Recognition of a Burkholderiales thioredoxin by a nanobody

The target was a thioredoxin from Burkholderiales, and the binder was a nanobody of 125 residues. All structures and binding effects described here were computed rather than measured, and may be mistaken.

Target sequence: MGSLSEVGHAAWRGAAEILQQRLGCGGPGEPALLACFCAAWCYVCADWRPVFETQASAHPELRFVWVDIEDEADWCDALDIENFPTLLLMREGAVVHAGPVLARAATLEALLARVG

Starting design: QVQLQESGGGLVQAGGSLRLSCAASGRTDSIFATGWFRQAPGKEREFVAAIIWRTGRTKYVDSVKGRFTISRDNSKNTVYLEMNSLKPEDTAVYYCGAATIYYGRPSRPSSYDYWGQGTQVTVSS

Folding the sequences together gives this model.
Amino acid sequence: MGSLSEVGHAAWRGAAEILQQRLGCGGPGEPALLACFCAAWCYVCADWRPVFETQASAHPELRFVWVDIEDEADWCDALDIENFPTLLLMREGAVVHAGPVLARAATLEALLARVG
Amino acid sequence: QVQLQESGGGLVQAGGSLRLSCAASGRTDSIFATGWFRQAPGKEREFVAAIIWRTGRTKYVDSVKGRFTISRDNSKNTVYLEMNSLKPEDTAVYYCGAATIYYGRPSRPSSYDYWGQGTQVTVSS
């Protein structure tokens, strides 16, 4: 079961499918997709970015994607993201997590332990 | 963790063709995309073309559309840039870059975390 309401889940499923079709990850038989939604003007995002990059090195089984919501406004606006960072995890064609997270080094490990 | 080696550069007359190769080794299973960039003396590094490894989706700078083709053999860790109808203004050192985190901006050098050493392409008139 996803971490969001049915309405929010549908919007995040659409976003996940856009990324999956672009990149070939997140779908059945594909590597899992982990996307972070952030903005260049956000200090929390600037602090989070090196942590996200370190986590990418530690988790080669995942495909790490950084989405700048202004660069991708044409489809990110529908997500109505109000808090950064916001993570999307898609595994085997299912959205496993979508929503804001605390910008901490342990965040991804805790998420993976919960859903994994 | 990823190493890239370009090859295939050289001297060619205007109107001629070359094929560049970018061979990847190391943790190649982590690569999202390969991009080709070029740098002429006194100029900034310019985007040429990029390909997403798993989907084959491509992007080109306008000045090379219809003349250059980027491709990847699915069974190989090698990306190719086929350059046709070459012009003197294509003269540059060509670099390949690999992205293991996807930043959504294939035309930006900062989207690539590994780089090759470059291969010279010279197009004479």

Residues are numbered sequentially along each chain, not by an antibody scheme. The starting design met the target with all three binding loops. In CDR1, R27 rested against target P60, the backbone of D29 hydrogen-bonded to target R63, and F32 covered target L23, C25, R63, F64 and V65. In CDR2, I52, R54 and T55 lined the target stretch from R22 to G24, with binder R57 near target R22. In CDR3, Y102 paired its backbone with that of target F64 and W66, flanked by binder I101 and Y103, while R105 formed a salt bridge with target D71.

Each step made one or two replacements in the baseline, the best binder design up to that point.

Step 1. With T55A, the complex was predicted to be probably less stable. The threonine had touched target R22 and L23 and hydrogen-bonded to the R22 backbone. Alanine lacks the hydroxyl for that bond, a plausible cost, although the variant could not be placed reliably on the target. It was not kept.

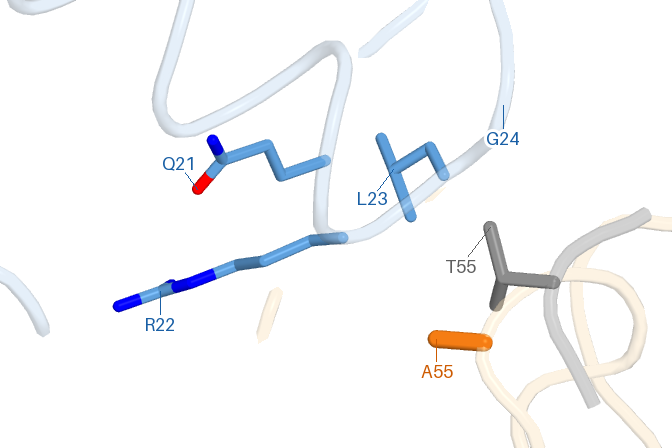
T55A beside target Q21, R22, L23 and G24, with the old side chain gray, the new one orange and target residues blue. The close-ups each come from a single predicted structure, whose polar contacts are dashed; the text goes by what most predictions agree on, which may be fewer bonds.

Step 2. The expected effect of G104Y on affinity was strongly detrimental. The CDR3 glycine had only grazed target W66 and E72, and the variant's binding position was uncertain. The loop may have needed glycine's small size or backbone freedom, and the baseline stood.

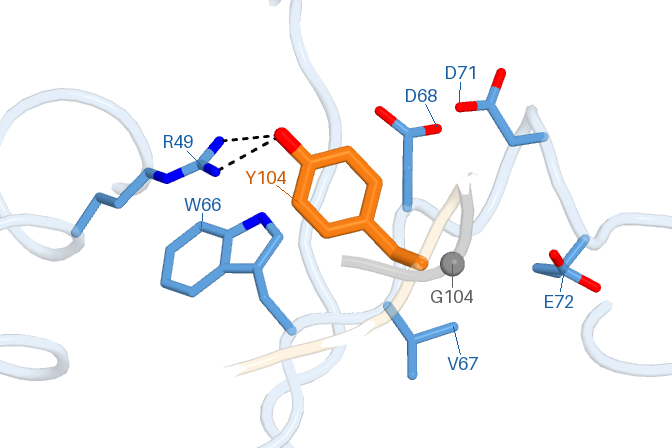
G104Y with target R49, W66, D71 and E72.

Step 3. Compared with the baseline, the Y102F and G104Q variant was predicted to bind far worse, and was dropped. Y102, which lay against target L23 and V65, lost its hydroxyl, while position 104 again acquired a side chain. No dependable structure emerged. The previous step cast suspicion on G104Q, but the two effects were not separated.

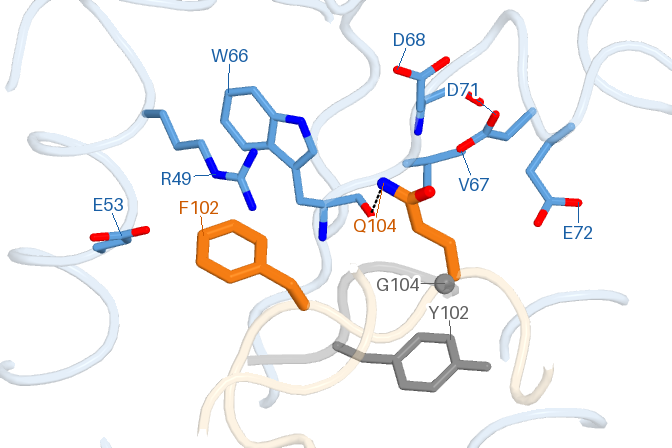
Y102F and G104Q with target R49, E53, W66 and E72.

Step 4. With T100I, the modelled complex was about as stable as before. The CDR3 threonine had made no consistent contact, and isoleucine just reached target F64, apparently burying too little surface to matter. The baseline retained threonine.

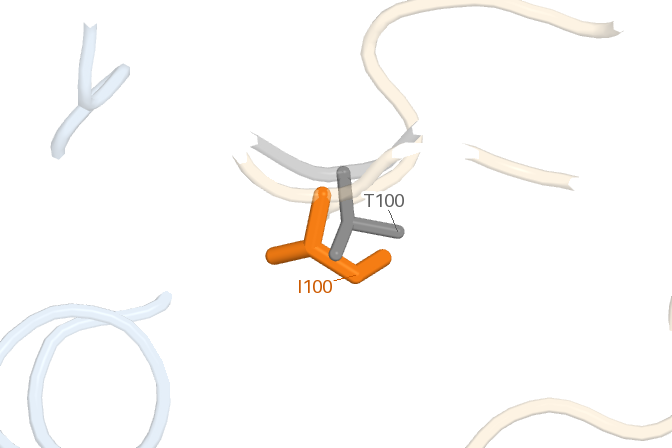
T100I, with no target residue close enough to be drawn.

Step 5. The computed effect of R57Y on affinity was severely detrimental. Removing a positive charge near target R22 might have relieved repulsion, yet the variant had no well-defined placement. The contacts did not explain the loss, and arginine stayed.

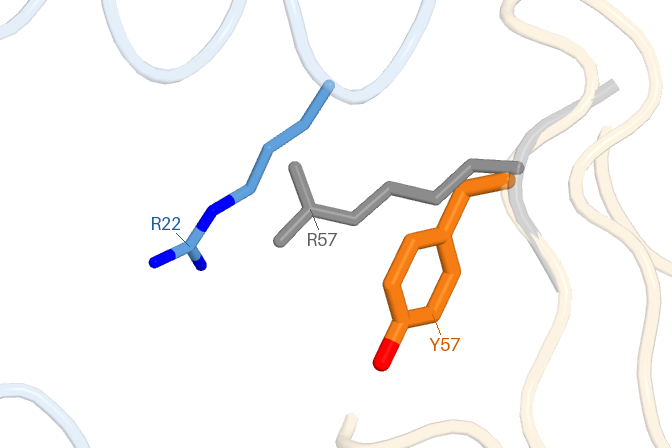
R57Y laid onto the earlier design's pose, beside target R22.

Step 6. The T55A and I101F variant was set against the baseline, and its predicted binding was worse. Besides removing the hydroxyl that bonded to target R22, it put an aromatic ring where isoleucine had fitted against target E53, A56 and F64. Crowding was possible, but the geometry was uncertain and T55A was already suspect. Neither was kept.

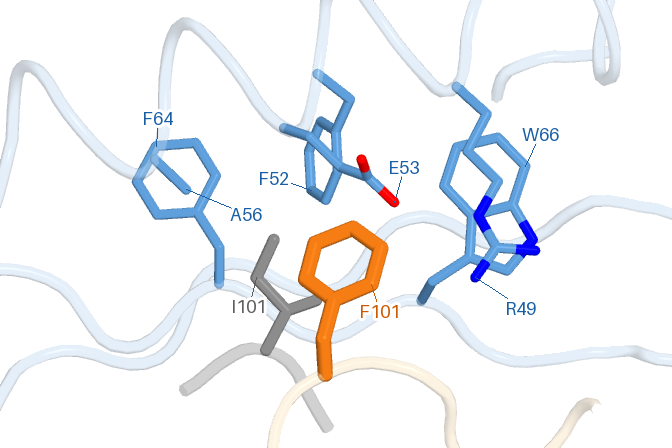
I101F among target F52, E53, A56, F64 and W66.

Step 7. Given I52V and G104R, the complex was expected to be much less stable, and both were discarded. Valine shortened a side chain that touched target L23, while arginine brought bulk and charge to the glycine site. Either could have contributed, and no reliable arrangement was found.

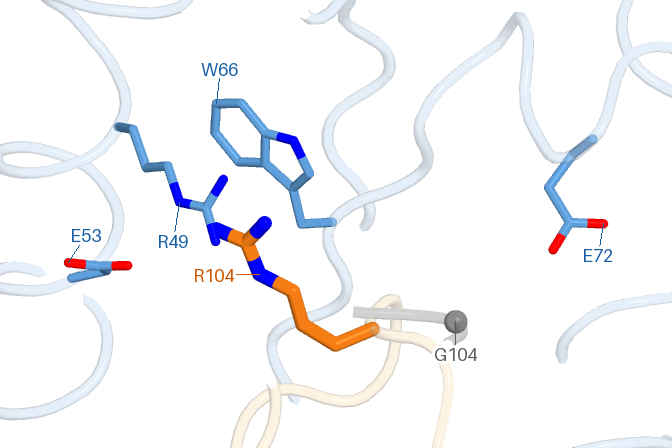
G104R laid onto the earlier design's pose, with target R49, E53, W66 and E72.

Step 8. For Y103Q, the predicted effect on affinity was a large loss. Tyrosine had lain against target R49 and W66 and hydrogen-bonded to target E53. Glutamine can form hydrogen bonds but lacks the broad aromatic face, which suggested that the ring mattered. The variant could not be positioned with confidence and was set aside.

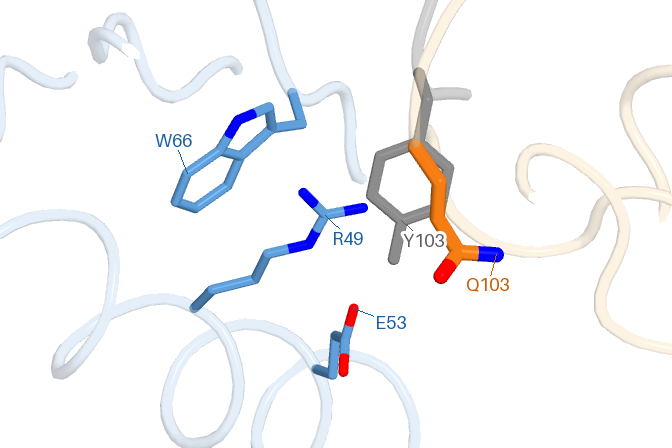
Y103Q laid onto the earlier design's pose, with target R49, E53 and W66.

Step 9. Against the baseline, the R27I variant's modelled binding was far worse. Arginine had rested on target P60, and the shorter, branched isoleucine perhaps lacked its reach or polar tip. With the new geometry unresolved, that contact hardly explained so large a loss. R27 remained.

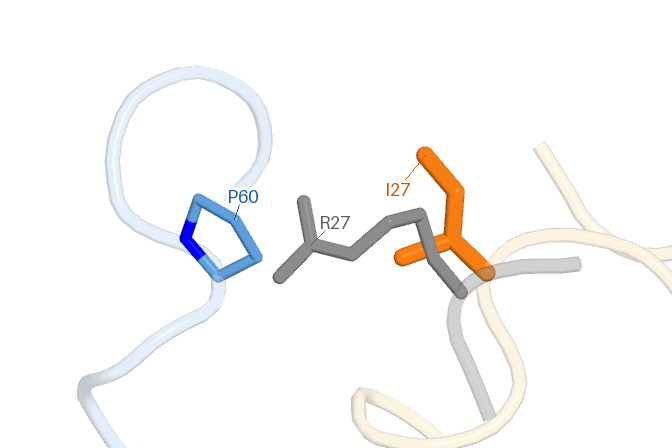
R27I beside target P60.

Step 10. With F32R, the complex was predicted to be far less stable. The ring had covered a largely nonpolar patch formed by target L23, C25, F64 and V65, next to target R63. A positive charge presumably suited neither the patch nor its neighbour, though no trustworthy structure showed this. The baseline was unchanged.

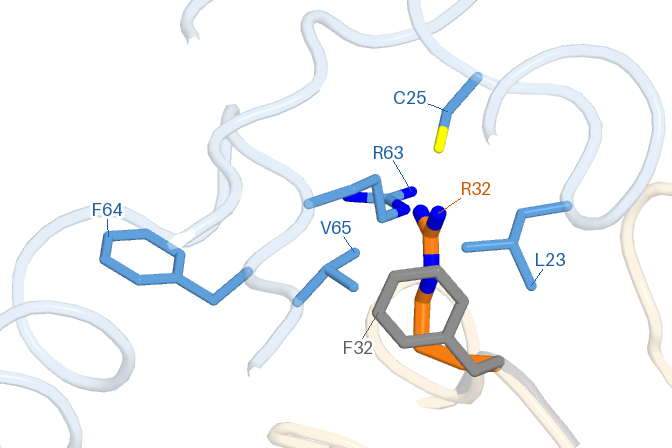
F32R laid onto the earlier design's pose, with target L23, C25, R63, F64 and V65.

Step 11. The joint effect of T55D and Y102F on computed affinity was detrimental, so neither was adopted. Charged aspartate cannot donate threonine's hydrogen bond to the backbone of target R22, and phenylalanine lacks tyrosine's hydroxyl. The variant's placement was unclear, as was each replacement's share of the loss.

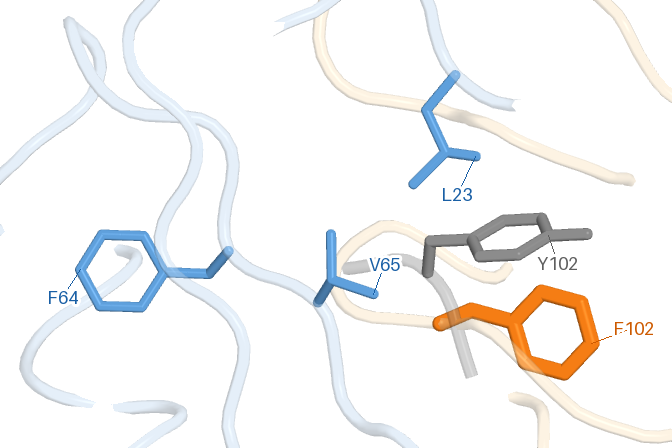
Y102F with target L23, F64 and V65.

Step 12. The I52V and Y103E variant was judged far worse than the baseline in predicted binding, and was dropped. It trimmed the side chain beside target L23 and replaced an aromatic partner of target E53 with a like charge. Lost packing and repulsion were both plausible, but no firm model was available.

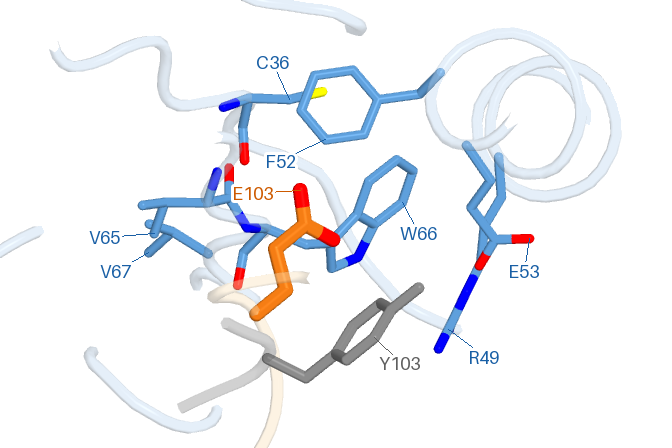
Y103E laid onto the earlier design's pose, with target R49, F52, E53 and W66.

Step 13. Once the binder acquired S111D, the complex was predicted to be more stable. The CDR3 serine had made no lasting contact, whereas aspartate lightly touched target R49. Opposite charges attract without tight packing, which could explain a gain at the rim of the interface. This variant became the baseline.

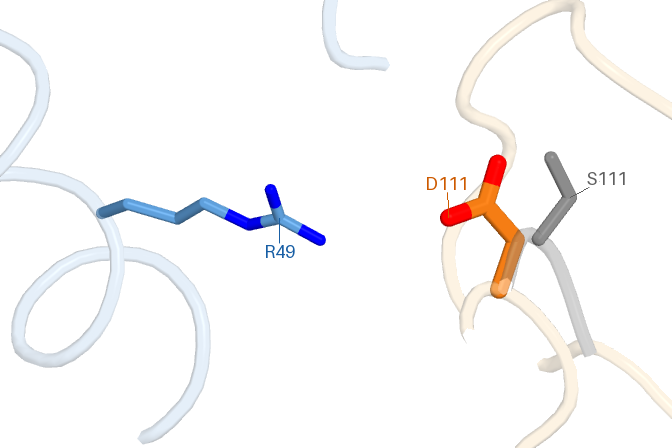
S111D beside target R49.

Step 14. The expected effect of F32L with T100I on affinity was strongly beneficial, and both were carried forward. Of the ring's former partners, leucine kept only target R63, while position 100 grazed target F64 both before and after. Elsewhere, binder R57 gained a hydrogen bond to the backbone of target Q21, and binder Y102 lost its packing against target V65. The binder may have settled differently, but the contacts did not fully explain the gain. Although T100I had been neutral in an earlier baseline, F32L was never tried alone, so the credit belonged to the pair.

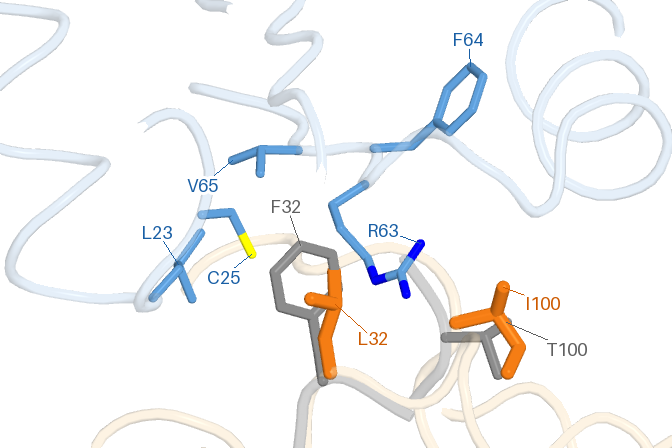
F32L and T100I with target L23, C25, R63, F64 and V65.

Step 15. Compared with the new baseline, the I101T and Y103L variant was predicted to bind far worse. Threonine offered less nonpolar surface to target A56 and F64, and leucine had neither a ring for target W66 nor a hydroxyl for target E53. Both changes may have hurt. The variant had no convincing placement and was not kept.

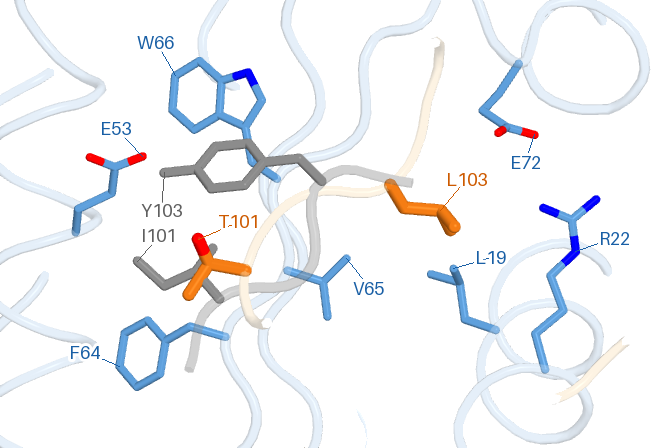
I101T and Y103L with target E53, F64, V65 and W66.

Step 16. With the reversion D111S, the modelled complex was much less stable. The light contact with target R49 vanished, as did the hydrogen bonds from binder R57 to target Q21 and from binder Y102 to target F64. Binder R57 now had an unfavorable charge pairing with target R22. Binder R105 left target R49 for target D71, which also formed a salt bridge with binder R108, but these changes evidently did not compensate. The aspartate seemed to influence how the whole binder sat, and it was retained.

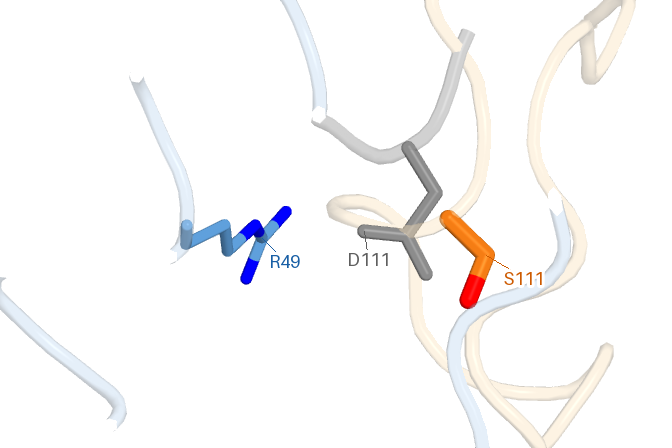
D111S beside target R49.

Step 17. The predicted effect of S30D with Y103M on affinity was strongly detrimental. Position 30 in CDR1 traded a glancing contact with target R63 for one with target P60. Methionine still lay against target W66 but lost tyrosine's contacts with target R49 and E53. Binder I101 gained packing against target V65 and W66, yet binder Y102 lost its backbone bond to target F64, and binder D113 approached the like charge of target E53. The result fitted a need for tyrosine at 103, though S30D may have contributed. Neither was kept.

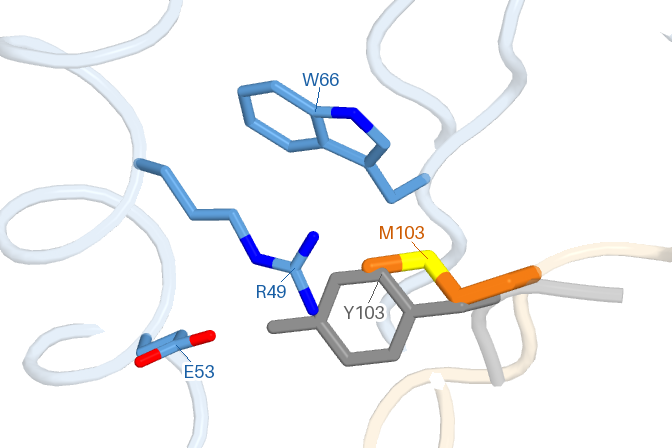
Y103M with target R49, E53 and W66.

The best design was that of step 14, which carried F32L, T100I and S111D and was predicted to bind far better than the start.

Final design: QVQLQESGGGLVQAGGSLRLSCAASGRTDSILATGWFRQAPGKEREFVAAIIWRTGRTKYVDSVKGRFTISRDNSKNTVYLEMNSLKPEDTAVYYCGAAIIYYGRPSRPSDYDYWGQGTQVTVSS

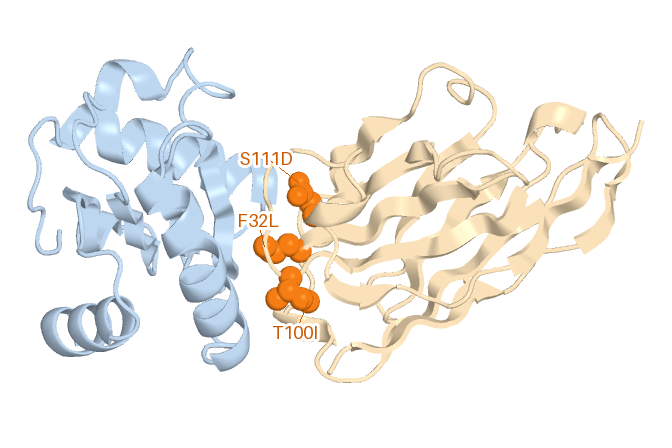
The whole final complex, with the target pale blue, the binder pale orange and the side chains that differ from the start as orange spheres.

The predictions favored an interface centred on CDR3, with isoleucine at 101 against target A56 and F64, the Y102 backbone paired with target F64 and W66, and tyrosine at 103 offering a ring to target R49 and W66 and a hydrogen bond to target E53. Around this core, binder I52 met target L23, while the polar side chains of binder R27, R54, T55 and R57 bonded to the target's backbone. The predictions also favored aspartate at 111 near target R49, and nonpolar leucine at 32 together with isoleucine at 100. They disfavored a positive charge at 32, the hydrophobic replacements tried at 27 and 57, and probably the loss of the hydroxyl at 55. Every variant that gave up the tyrosine at 103 or the glycine at 104 was predicted to bind far worse.